# Design review: an antibody Fv against a Lysobacter helix-turn-helix protein

The target is a sigma factor-like helix-turn-helix DNA-binding protein from Lysobacter: MDADFPLPLDKRLPTPAERVWAEFLSVLDALPPTARAAFMLHDVFGATLEDVSLVLGQPPAACGEHLATARRCAHEHARRLASPTRPS

The starting Fv is: VH: EVQLVESGPALVKPTQTLTLTCSFSGFSLSSSGVGVSWIRQPPGKALEWLALILAFDEYEYITYSSSLKTRLTISKDTSKSQVVLTMTNMDPVDTATYYCARGGGVGGPFDNVFDLWGRGTLVTVSS VL: QPVLTQPPSASGTPGQRVTISCSGSSSLLRKNPVSWYQQVPGTAPKLLIYGNNNRPSGVPDRFSGSKSATSASLAISGLQSEDEADYYCAALKRTGSLQFVFGGGTKLTVL

Here is the predicted structure of the unmutated complex.
């Protein structure tokens, strides 16, 4: 591939946006796979709750609980990142 | 090294089914938010997205270009680090370079969908 | 009828600033981040800008992006001969099944 950029991408310090995303992924990785999948499908990619239900093989009510759990964790993570005294 | 490599036939006859394999290394589809897409580019023309497979643990989400969805099937084999695309009923207008590309790496699926591309493979559809 | 519309060509001289536009509906662009890809002739595309205005590591800071309700823009300052390439905007369309769409591409010539 073209080597016009001065450094390989995998050796650079991440941007602030990349650090936020990496921290968000680590929070998602701590979630149960069903909660992570529901959140990524519905809230990130915009799939319908019906699609989530079909992918997970669970009724919509259970998918709703998975989403609520994931959203709570994501909201708490985002709140920490906006704080002047960031915990990390 | 992190890379994707496309493989498949260089020549396909009209009406045949095309099968393309994307072999990747240096990353896993088992991570949340990582997916692989297929994109094609007819000679001298624009990029056209074909399909996405987004893998997360034992689940997968698949979506296809709405105009081509009846002709496309995408699948993965995580043990081989491969994604496979099939496209049925090939026609000379489908002559293109076919790329596979990773989404959800640097920048993530919120902001960046194709942060790593294979070099592409030219498929010619001709009698 | 392309979902994202780019001018087919653009040009500039070394050292100048060039902008490449990407037009779309308000319903698409207001809600969805735009990414930009550079394709040097004979090579695969490369991610240049994501999330409207973010550069991945390794992309020079002379490349920048912006977005309004109906348009996204890629700017290249300090234009160099190696910037001669095709440039594509892209966005994820989230109505019904998720669809990734590319603009028609802009061929940039460095004079």

Binder residues carry H: or L: for the heavy or light chain, and target residues have no prefix. Numbering is sequential along each chain. All structures and outcomes here are computed, and none has been measured in the laboratory.

## The site

The starting design sits on a largely hydrophobic surface of helices and a short loop. In CDR-H2, H:L54 contacts F45, H:F56 covers A37 and L41, and H:D57 forms a salt bridge with R36, with H:Y59 and H:Y61 alongside. H:P109 of CDR-H3 meets W21, and L:L98 of CDR-L3 rests on F45 and G46. Each candidate is built from and compared with the reference, the best design so far.

## The loops facing W21, L41 and F45

The first candidate is H:F110W/L:S57E/L:R94L. H:F110 grazes V44, L:R94 grazes F45, and L:S57 has no lasting contact. The candidate ranks lower than the reference and yields no reliable bound structure. A bulkier ring or the altered charges could be responsible, but the substitutions cannot be separated.

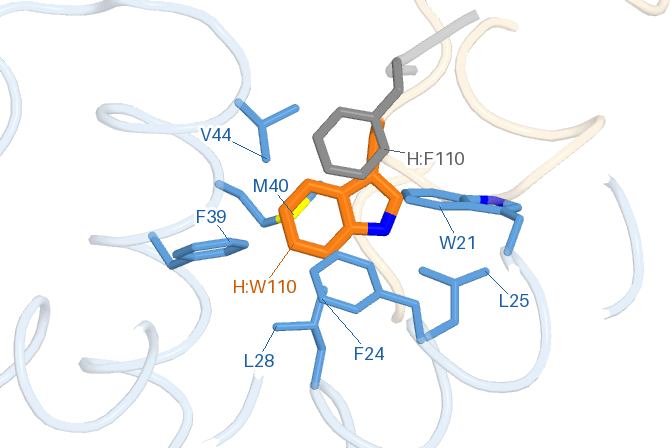
H:F110W overlaid on the reference pose near W21, M40 and V44, with the old side chain gray, the new one orange and target residues blue. These views use one predicted model apiece and draw its polar contacts as dashes; a bond that most other predictions lack is treated as absent in the text.

H:Y61V/H:G107V/H:P109T replaces a tyrosine lying against L41 and A47, a glycine at the edge of W21, and the proline resting on W21. The predicted effect is negative, and the binding mode is uncertain. Valine plausibly lacks the tyrosine's reach, though the β-branched residues might also reshape CDR-H3.

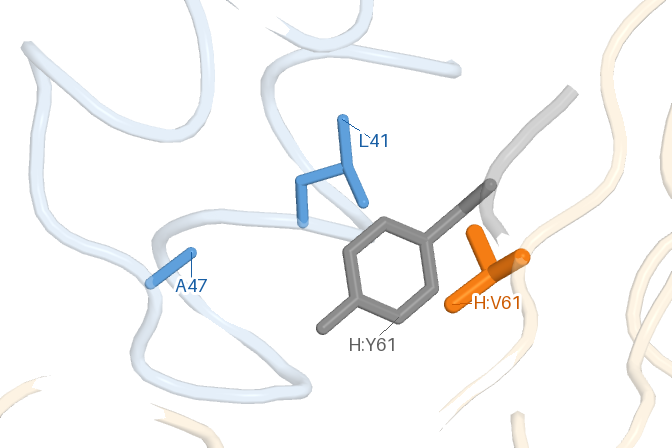
H:Y61V beside L41 and A47.

In H:F56E/H:G107F/L:N54I, the original phenylalanine covers A37 and L41, the glycine skims W21, and the asparagine has no regular partner. It scores below the reference and cannot be placed with confidence. A carboxylate would suit that nonpolar patch poorly, but this candidate does not isolate it.

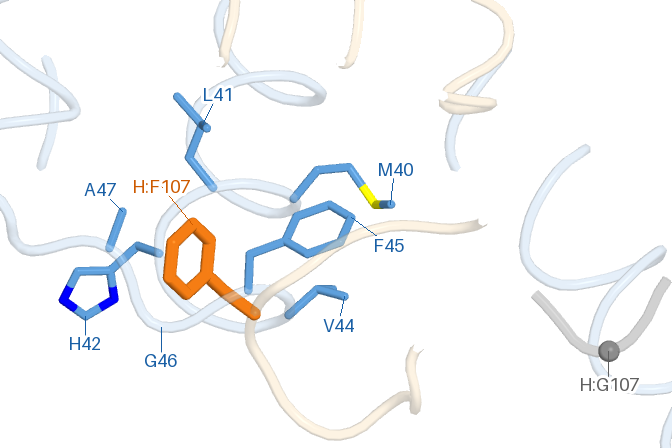
H:G107F overlaid on the reference pose, with the target stretch from M40 to A47 partly drawn.

L:R94F exchanges an arginine in slight contact with F45 for an aromatic ring. It ranks worse, leaving no dependable model to inspect. Leucine here also belongs to a lower-ranked candidate, so the position may need a polar or charged side chain despite its hydrophobic neighbor.

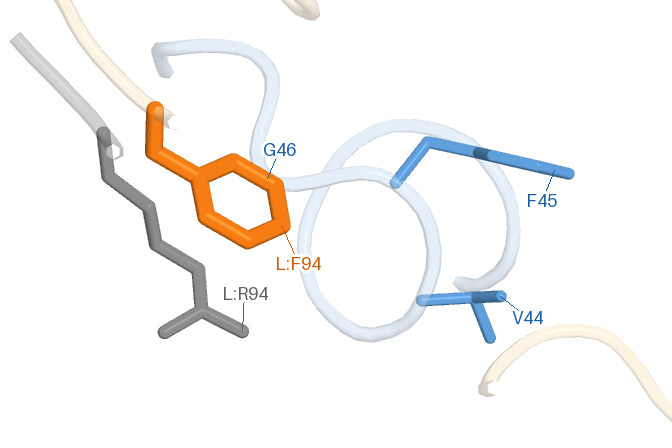
L:R94F next to V44, F45 and G46.

## The R36 helix and the CDR3 contacts

H:Y59P removes a ring that spans A37, V55 and L56. The candidate ranks lower, and its placement is unresolved. Proline probably cannot cover the same hydrophobic surface, and its constrained backbone may distort CDR-H2.

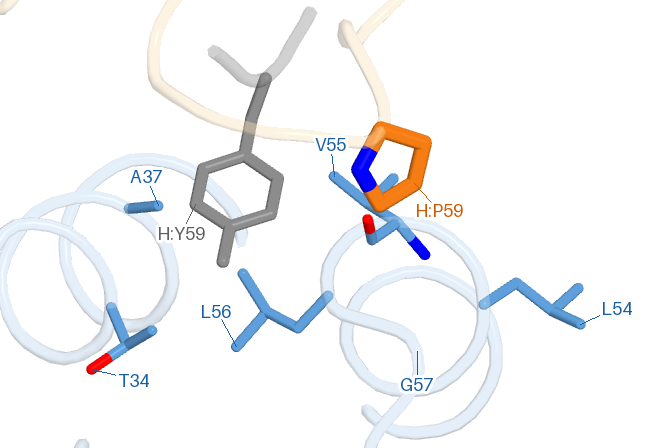
H:Y59P superimposed on the reference pose near A37, V55 and L56.

H:S32P alters a CDR-H1 serine that brushes L25 and R36. It ranks about level with the reference. The binder shifts, and the proline retains only a light contact with R36, suggesting that the serine hydroxyl contributes little here.

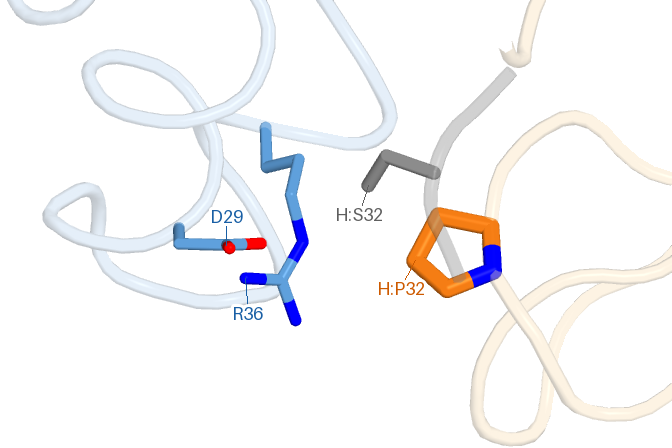
H:S32P with D29 and R36.

H:G108F/L:R55N/L:L98D changes a glycine bordering W21, an arginine without a stable contact, and the leucine on F45 and G46. The predicted effect is negative, and no trustworthy complex emerges. Aspartate against F45 or crowding in CDR-H3 could each explain this.

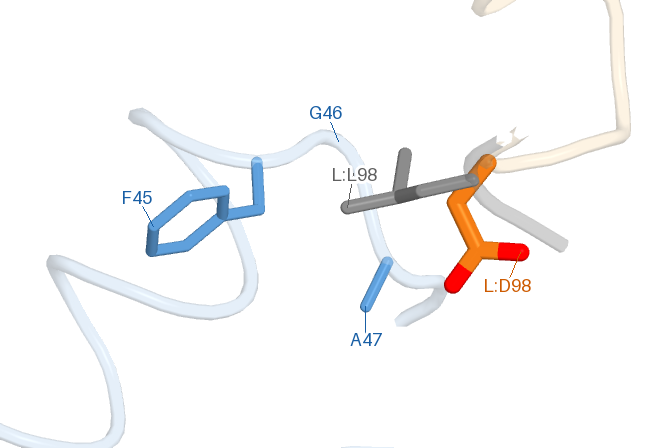
L:L98D overlaid on the reference pose at F45, G46 and A47.

H:P109Y puts tyrosine in place of the proline that lies on W21. This candidate scores above the reference and replaces it. The tyrosine only grazes F45, but the binder moves and H:F56 gains packing against M40. The benefit may therefore come from repositioning, since the new ring's own contacts do not explain it.

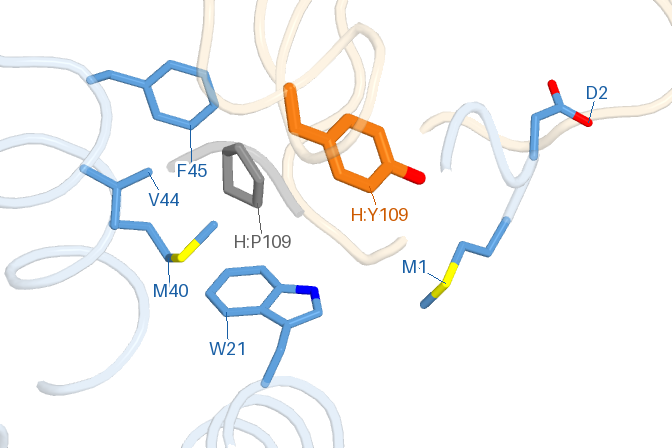
H:P109Y among W21, M40, V44 and F45.

## The rim of the interface

With H:Y109 carried forward, L:P56L changes a CDR-L2 proline that has no persistent target contact. The ranking is essentially unchanged. Although the pose shifts, leucine finds no steady partner either, which probably explains the indifference.

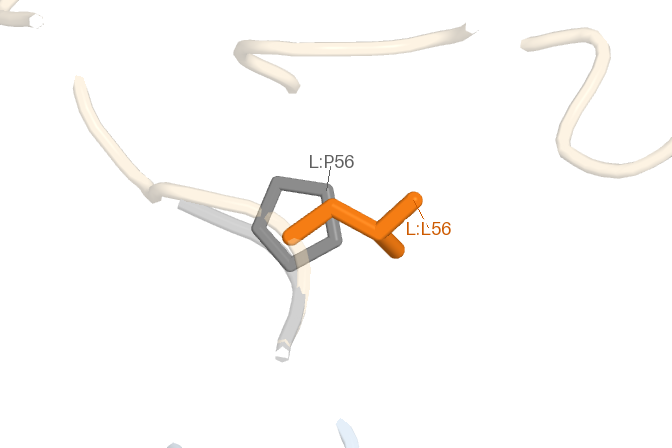
L:P56L with the reference binder laid onto the new pose and no target residue close enough to draw.

H:E60S shortens a glutamate in marginal contact with V55 and removes its charge. The predicted effect is neutral. Serine stays on the fringe of V55, while the binder shifts and L:R94 loses its packing on G46. The charge appears dispensable.

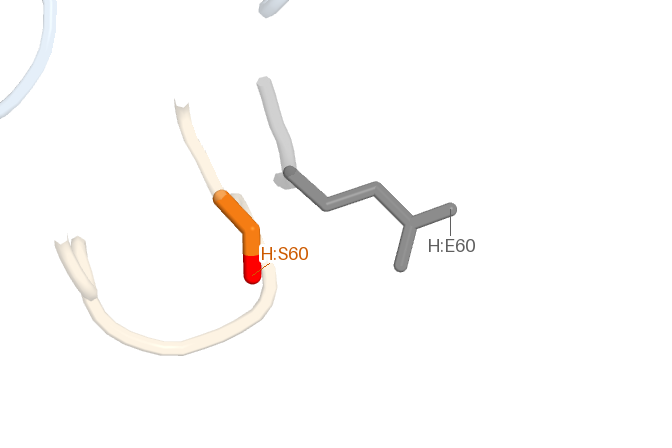
H:E60S, with no target residue within drawing range.

H:E60S/H:F110Y/L:P56L combines the previous two substitutions with a change to H:F110, which in this reference lies against W21 and V44. It scores about the same. H:S60 still skims V55, L:L56 remains unengaged, and H:Y110 only brushes V44. In the shifted pose, H:Y109 settles on W21 and L:R94 on F45, so gains and losses may cancel.

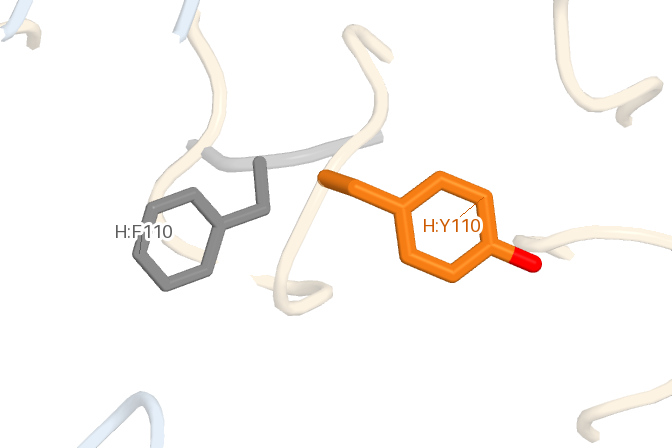
H:F110Y with the reference binder laid onto the new pose and no target residue near enough to show.

H:G107S adds a small polar side chain where glycine currently makes no consistent contact. It ranks alongside the reference. The pose changes and serine just reaches E18 and W21, apparently too lightly to matter.

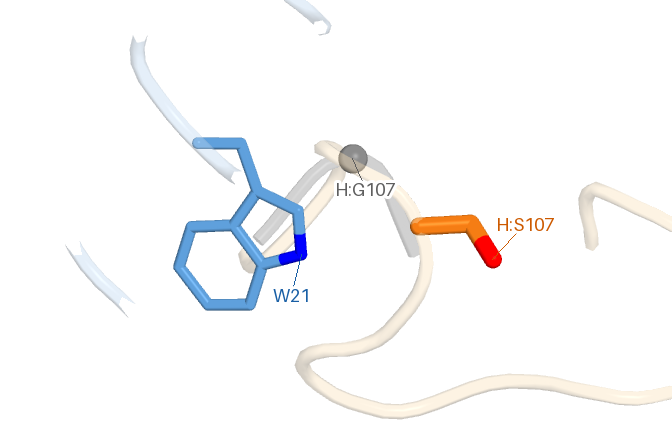
H:G107S near W21, with the reference binder superimposed on the new pose.

L:S97G removes a CDR-L3 side chain that lightly contacts D51. The candidate ranks worse and has no well-defined bound arrangement. So faint a contact hardly explains this. Serine may offer the carboxylate a useful hydroxyl, or glycine may loosen the loop that presents L:L98.

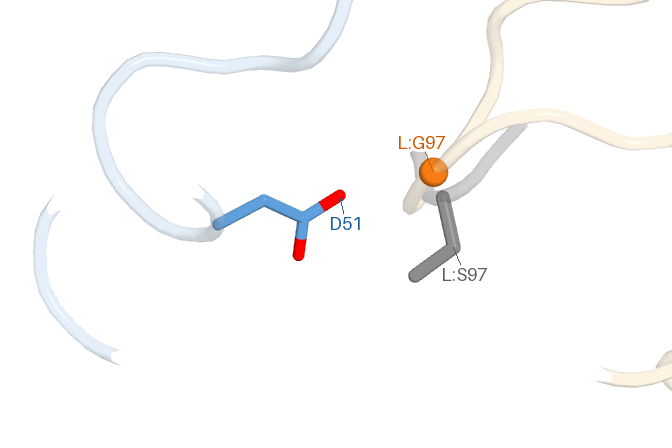
L:S97G overlaid on the reference pose beside D51.

## CDR-H3 against W21, V44 and F45

H:E60S/H:G105T/H:F110Y replaces the glutamate skimming V55, a glycine grazing F45, and the phenylalanine on W21 and V44. It ranks higher and becomes the reference, with all three substitutions retained. H:T105 nestles against M40 and F45, while H:S60 and H:Y110 only brush V55 and V44, respectively. The binder shifts, bringing H:S32 against R36 and L:R94 against F45.

The other two substitutions are neutral when combined with L:P56L, which points toward threonine filling space that glycine leaves empty. H:G105T is never tested alone, however, and may depend on its companions.

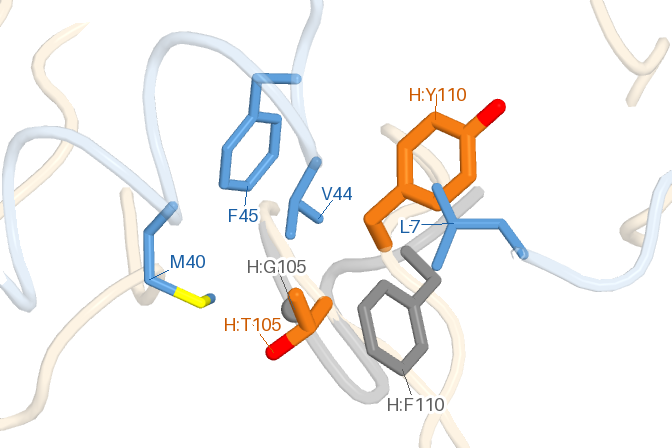
H:F110Y and H:G105T near M40, V44 and F45, with the previous reference laid onto the new pose.

H:G107S is tried on this new background, where the glycine still lacks a regular partner. The ranking holds about steady. The binder moves, but serine makes no lasting contact, consistent with a position that tolerates a small side chain without using it.

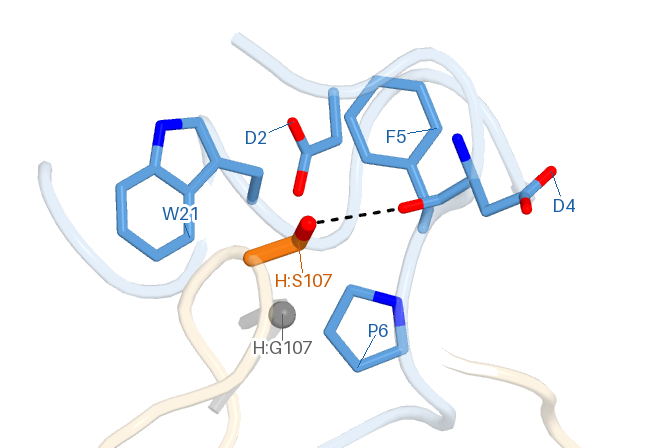
H:G107S with F5, P6 and W21.

H:Y109P restores proline where tyrosine now only skims W21. The predicted effect is positive, and this candidate becomes the reference. Proline lies against W21 again. As the pose shifts, H:T105 gains a hydrogen bond to W21 and packing on V44, and H:Y61 meets A47. In exchange, H:S32 loses its packing on R36, and L:R94 loses both its packing on F45 and its hydrogen bond to that residue's backbone.

Tyrosine ranks better in the starting background and proline in this one, so the preference evidently depends on the surrounding residues. One possibility is that proline's rigidity helps orient the loop once H:T105 and H:Y110 are present.

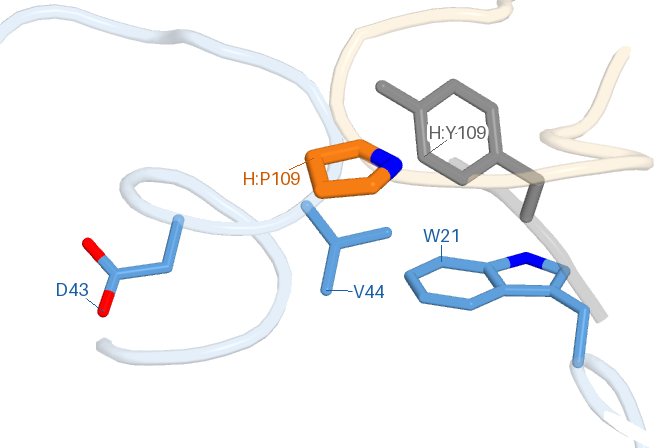
H:Y109P near W21, D43 and V44, with the previous reference laid onto the new pose.

## The interface as a whole

The best design overall is the starting Fv with H:E60S/H:G105T/H:F110Y. It ranks far better than the start, and its predicted interface is moderately confident.

Its sequence is: VH: EVQLVESGPALVKPTQTLTLTCSFSGFSLSSSGVGVSWIRQPPGKALEWLALILAFDEYSYITYSSSLKTRLTISKDTSKSQVVLTMTNMDPVDTATYYCARGGTVGGPYDNVFDLWGRGTLVTVSS VL: QPVLTQPPSASGTPGQRVTISCSGSSSLLRKNPVSWYQQVPGTAPKLLIYGNNNRPSGVPDRFSGSKSATSASLAISGLQSEDEADYYCAALKRTGSLQFVFGGGTKLTVL

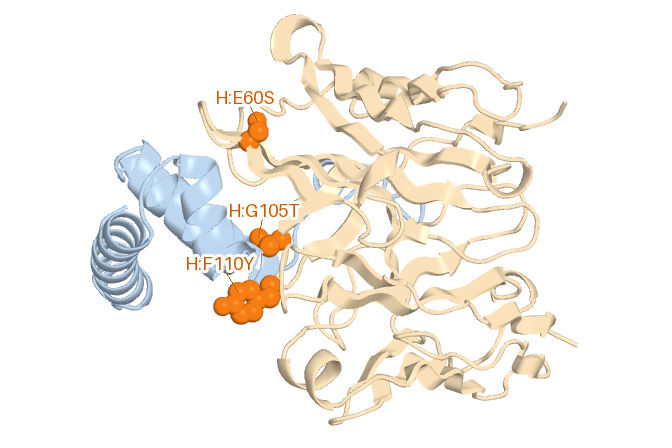
The final complex, with the target pale blue, the binder pale orange and side chains that differ from the start as orange spheres.

The predictions favor aromatic cover over A37, M40, L41 and V55, shared among H:F56, H:Y59 and H:Y61, with the leucines H:L54 and L:L98 on F45. Around W21 and V44, they favor a compact threonine at H:105 that both packs and hydrogen-bonds, together with proline at H:109. H:Y110 lies along D43, V44 and G46, although its hydrogen bond to V44 is between backbones and does not use the hydroxyl.

Polar partners surround this core in the model. H:D57 pairs with R36 and H:R102 with D10, while H:Y61 and L:S97 hydrogen-bond to D51, and L:Y50 to E18. The salt bridges are untested by substitution.

Single substitutions argue against proline at H:59, phenylalanine at L:94 and glycine at L:97. Combined substitutions give weaker warnings against acidic residues at H:56 or L:98 and bulky ones at H:107 or H:108. Overall, the predictions favor keeping the hydrophobic cover and its polar rim intact, and choosing the CDR-H3 side chains as a set.